# Tuning a minibinder against a methionine sulfoxide reductase

A phenylalanine in a surface loop marks this site on peptide-methionine (R)-S-oxide reductase from Rhodobacterales. Near it lie a tryptophan and several strand isoleucines. The starting binder was a 68-residue miniprotein. Every structure and binding outcome here came from computation, and none was measured.

Target sequence: MTRHINRRTLLKGSALTLAATPFAGAAGAAVVPGQDDFDYEVTRSEADWRAELDENEFEILRMGGTEEPKSSPLWNETRAGTYACKGCNLPVYSSHWKVEVDKGWAFFRQSAPNSLLMNIDWPADSGEDPIFARFTTIEAHCRRCGSHMGHILIVENECLHCINGASLVFTAETT

Starting binder: MTDKELIEKAKEVLEEYGLDTSKYTLEVYYDAKHNAYLVRIIQNSEDEDYYVNTIYLAYTLDGELLNQ

Each mutant was built on the current lead, the best design up to that point.

## Y17F + Y56R

The binder's helix residue Y17 lay against target A133 and F135 and hydrogen-bonded to the R134 backbone. Y56, on the binder's third strand, covered target I120 and I138 and paired its backbone with T136.

The variant was predicted to associate less readily than the current lead and had no reliable pose. Either removing a hydroxyl or placing a charge against isoleucines could have been responsible.

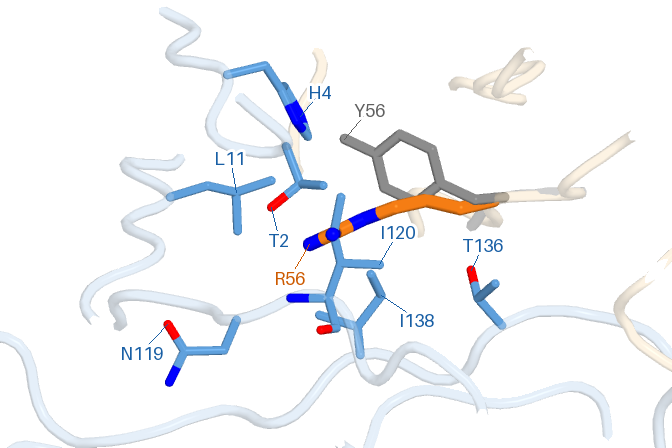
Y56R near target I120, T136 and I138, with the old side chain gray, the new one orange and target residues blue. Here and below, any dashes link polar atoms that lie close in one sampled model; some don't hold up in repeat predictions, and the text doesn't count them.

## L19K + R40A

Binder loop residue L19 rested against target I154 and N157. R40, on the second strand, had no lasting target contact.

With these changes, predicted affinity decreased, and the binding mode was uncertain. Lysine may have suited the nonpolar I154 poorly, although R40A could also have contributed.

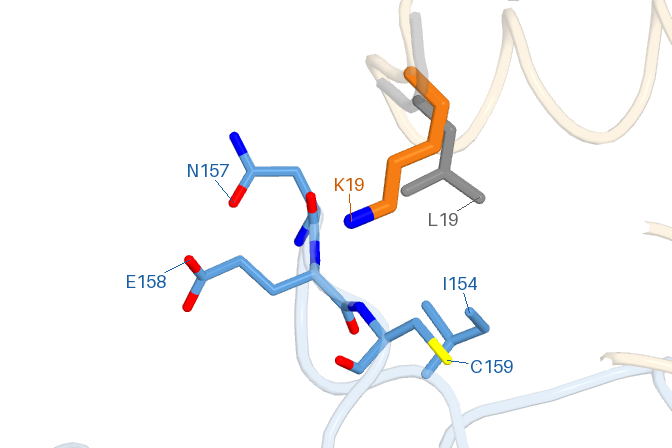
L19K near target I154 and N157.

## Y56T + L65F

Binder Y56 covered target I120 and I138, while L65, in the C-terminal tail, leaned on target R134.

The pair was likely detrimental to binding, and no dependable pose emerged. Like arginine, threonine lacks the broad ring that spanned those isoleucines, but neither change at position 56 was tested alone.

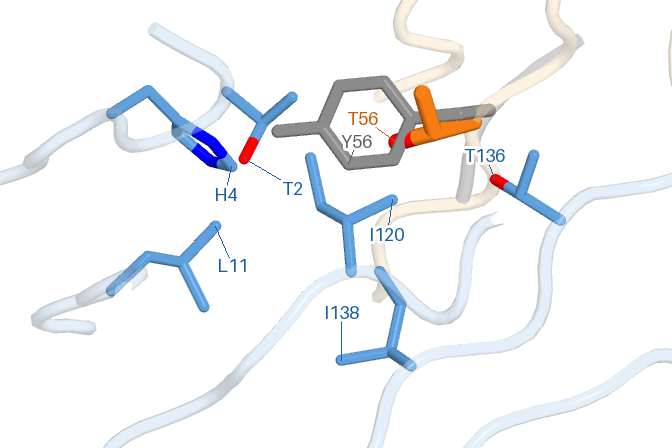
Y56T near target I120, T136 and I138.

## D49P + Y51F

Both positions lay in the loop before the binder's third strand. D49 grazed target P113, while Y51 lay along S111, A112 and P113 and hydrogen-bonded to the N114 backbone.

Compared with the current lead, this mutant showed about the same predicted affinity, and neither change was kept. In a shifted pose, P49 made no lasting contact and F51 met target Q110 and H161 without a hydrogen bond. The new packing may have offset lost contacts, or the changes may have cancelled each other.

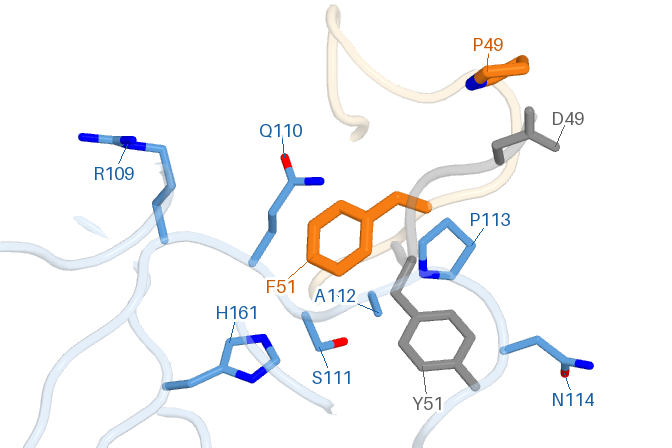
D49P + Y51F near target Q110, S111, P113 and H161.

## Y29H + E48L

Neither Y29, on the binder's first strand, nor loop residue E48 touched the target consistently.

The variant was predicted to associate about as readily as the current lead and was set aside. The pose moved, bringing binder Y50 against target P113, but both new side chains stayed off the interface, which probably explains the small effect.

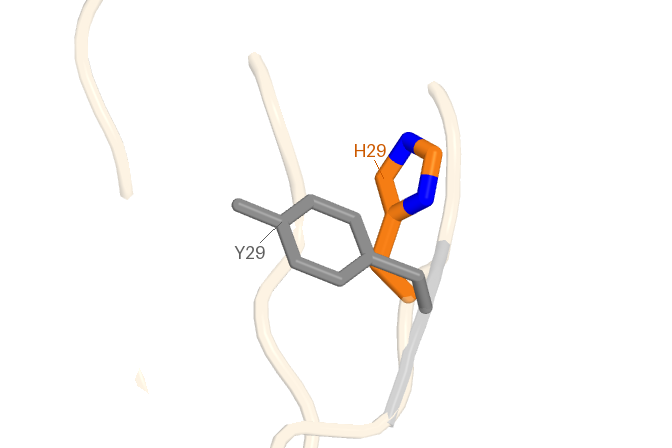
Y29H, with no target residue close enough to draw.

## L19F

This change enlarged the binder leucine that touched target I154 and N157.

Predicted affinity fell, and the binder could not be placed with confidence. Together with the lysine mutant, this suggested that hydrophobicity alone was insufficient and that leucine's size and shape mattered.

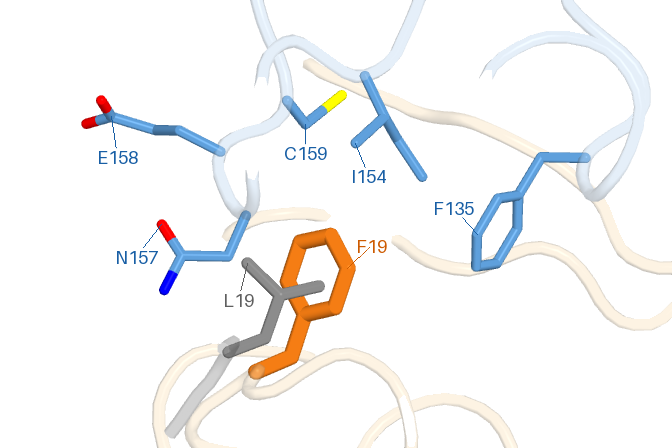
L19F near target F135, I154 and N157.

## I55K

I55, on the binder's third strand, nestled against target F135 and I154.

Lysine was predicted to be highly detrimental to binding and gave no reliable pose. Burying a charge between these nonpolar side chains probably cost hydration with little in return.

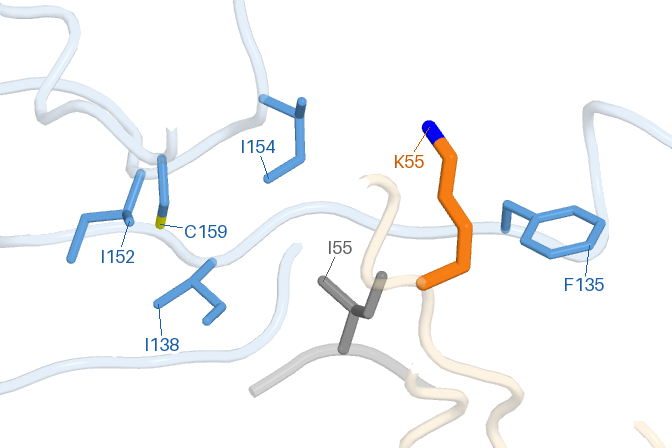
I55K near target F135, I152 and I154.

## D49P

Here the binder aspartate that grazed target P113 was changed on its own.

The mutant showed a large gain in predicted affinity and became the current lead. P49 had no lasting target contact, but the pose shifted. Binder E48 and Y51 took over from Y50 against target Q110, and Y51 hydrogen-bonded to the S111 backbone.

Proline restricts backbone motion and may have held the loop in a useful shape. Since D49P + Y51F had brought no gain, the benefit apparently depended on the Y51 hydroxyl.

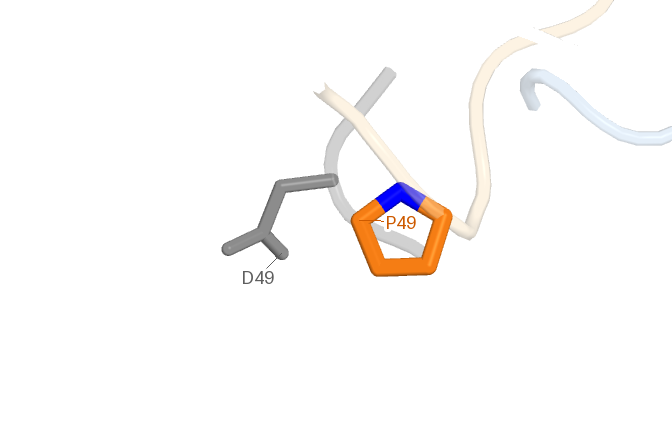
D49P, with no target residue close enough to draw.

## R40Q + A58W

Binder R40 had no lasting target contact, and A58, on the third strand, only brushed target W122 and T136.

The variant was predicted to associate far less readily than the current lead, with no trustworthy pose. Tryptophan may have overfilled the space beside W122, though the effect of R40Q could not be separated.

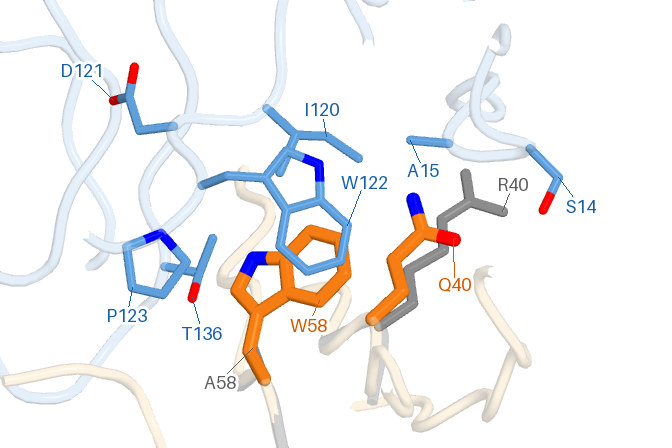
R40Q + A58W, with target W122, P123 and T136.

## T54N + I55S

On the binder's third strand, T54 lightly touched target I138 and I152, while I55 pressed against F135, I152 and I154.

Predicted affinity dropped sharply, and the pose was unresolved. Serine, like lysine, would remove nonpolar packing at position 55. Both changes also gave up the beta-branched side chains that favor strands.

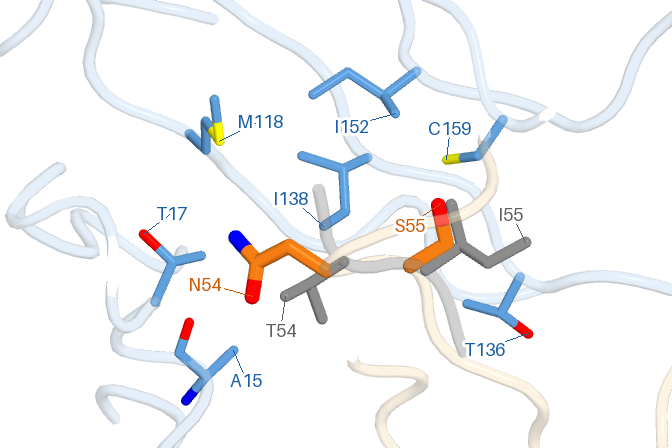
T54N + I55S near target I138 and I152.

## V52M

V52, early in the binder's third strand, made no sustained contact with the target.

Methionine was predicted to be strongly detrimental to binding. It also stayed off the target, and binder N67 lost its hydrogen bond to the R134 backbone. The contacts did not explain so large an effect, though valine may have helped to shape the strand.

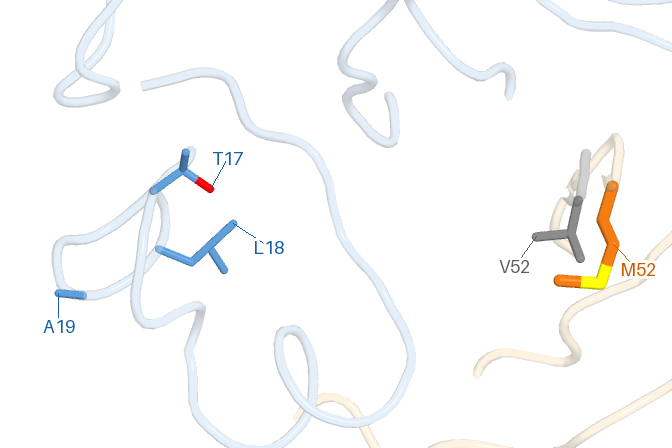
V52M near target T17, L18 and A19.

## R40E + Y51D

Binder R40 lay off the interface. In the current lead, Y51 rested on target Q110 and hydrogen-bonded to S111 and H161.

This mutant showed a large loss of predicted affinity and no reliable pose. Aspartate, like phenylalanine, probably could not reproduce tyrosine's combination of ring and hydroxyl. Reversing the charge at position 40 may also have mattered.

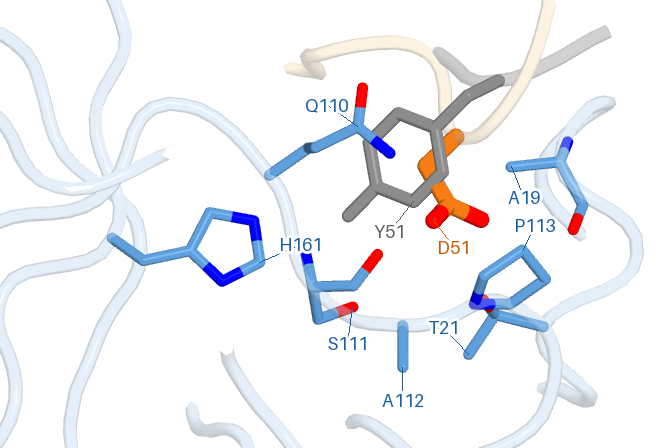
Y51D near target Q110, S111 and H161.

## I55V + L65I

Binder I55 sat against target F135, I152 and I154, and L65 against R134.

The variant was predicted to associate more readily and became the current lead. V55 touched target F135, L153 and I154, while I65 only skimmed R134. As the pose shifted, binder L19 reached F135, H34 hydrogen-bonded to W122 and Q43 met E158, although E16 lost its salt bridge to R134.

Valine remained nonpolar and beta-branched, and its smaller size may have allowed a better seating. Neither change could be credited alone.

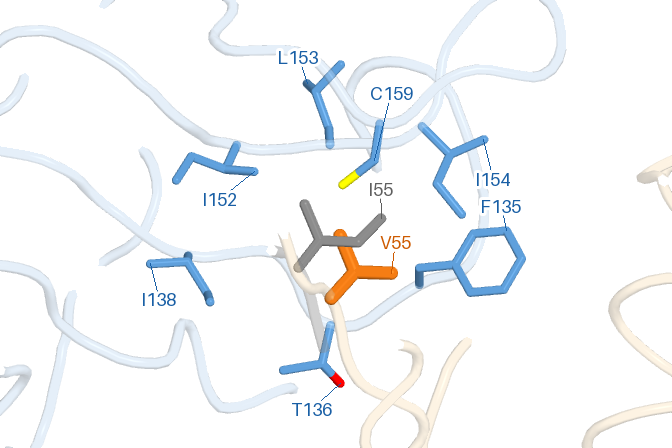
I55V near target F135, L153 and I154.

## E48N

In the current lead, binder loop residue E48 lay against target Q110.

With asparagine, predicted affinity increased, and the change was carried forward. N48 hardly touched Q110, but binder D47 gained a salt bridge to target R109, Y24 met I154 and T54 packed against I138. The benefit seemed indirect, perhaps through a better arrangement of the proline-containing loop.

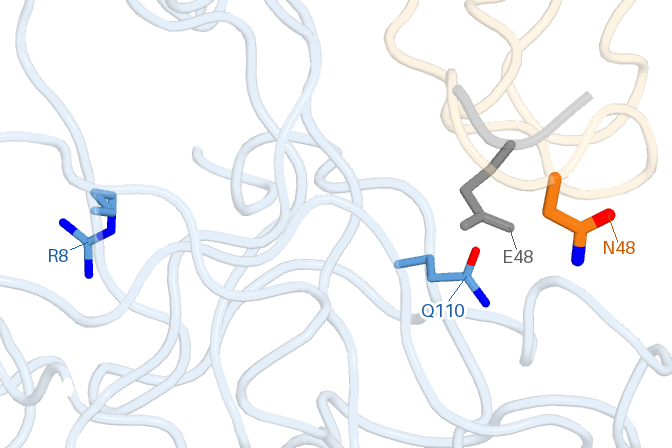
E48N near target R8 and Q110.

## N48E + V55I

These changes restored the starting residues at both positions. Binder N48 had skimmed target Q110, and V55 had touched F135, L153 and I154.

The pair was likely detrimental to binding and was dropped. E48 returned to Q110 and I55 added target T137, but the pose moved. Binder L19 left F135, and D20 and K23 lost their hydrogen bonds to N157. The regained salt bridge from binder E16 to target R134 apparently did not compensate.

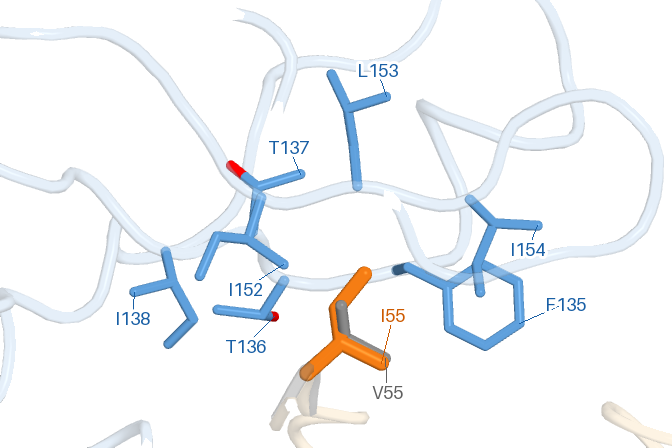
V55I near target F135, T137, L153 and I154.

## The resulting design

The best design carried E48N + D49P + I55V + L65I. It had a confidently modelled interface and was predicted to bind far better than the start.

Final binder: MTDKELIEKAKEVLEEYGLDTSKYTLEVYYDAKHNAYLVRIIQNSEDNPYYVNTVYLAYTLDGEILNQ

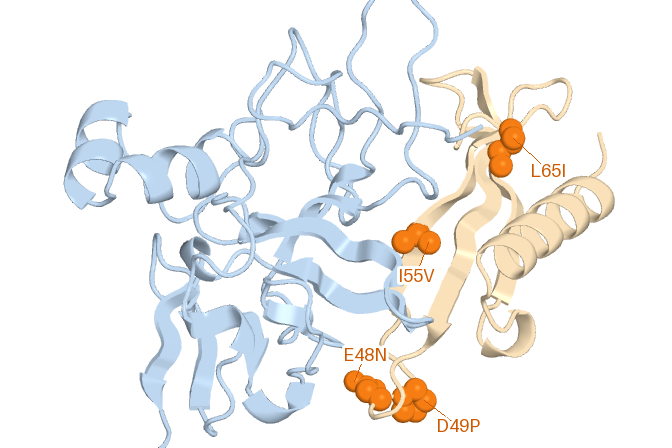
The final complex, with the target pale blue, the binder pale orange and the changed side chains as orange spheres.

## What this target wants

The predictions favored a nonpolar cluster around target F135 and I154, supplied by binder L14, Y17, L19, I41, V55 and L57. Leucine suited position 19, and a compact, branched hydrophobe suited 55. Binder Y56 covered target I120 and I138 while pairing its backbone with T136, and H34, L38 and a small A58 accommodated W122.

At the polar edge, the models favored binder Y51 with its hydroxyl, N53 bonding to target H161, and D47 opposite R109. Proline at 49 and asparagine at 48 helped despite little direct contact.

The predictions argued against lysine at 55, phenylalanine at 19 and methionine at 52. Less certainly, because these came in pairs, they disfavored lysine at 19, serine at 55, tryptophan at 58 and replacing the tyrosine at 51 or 56.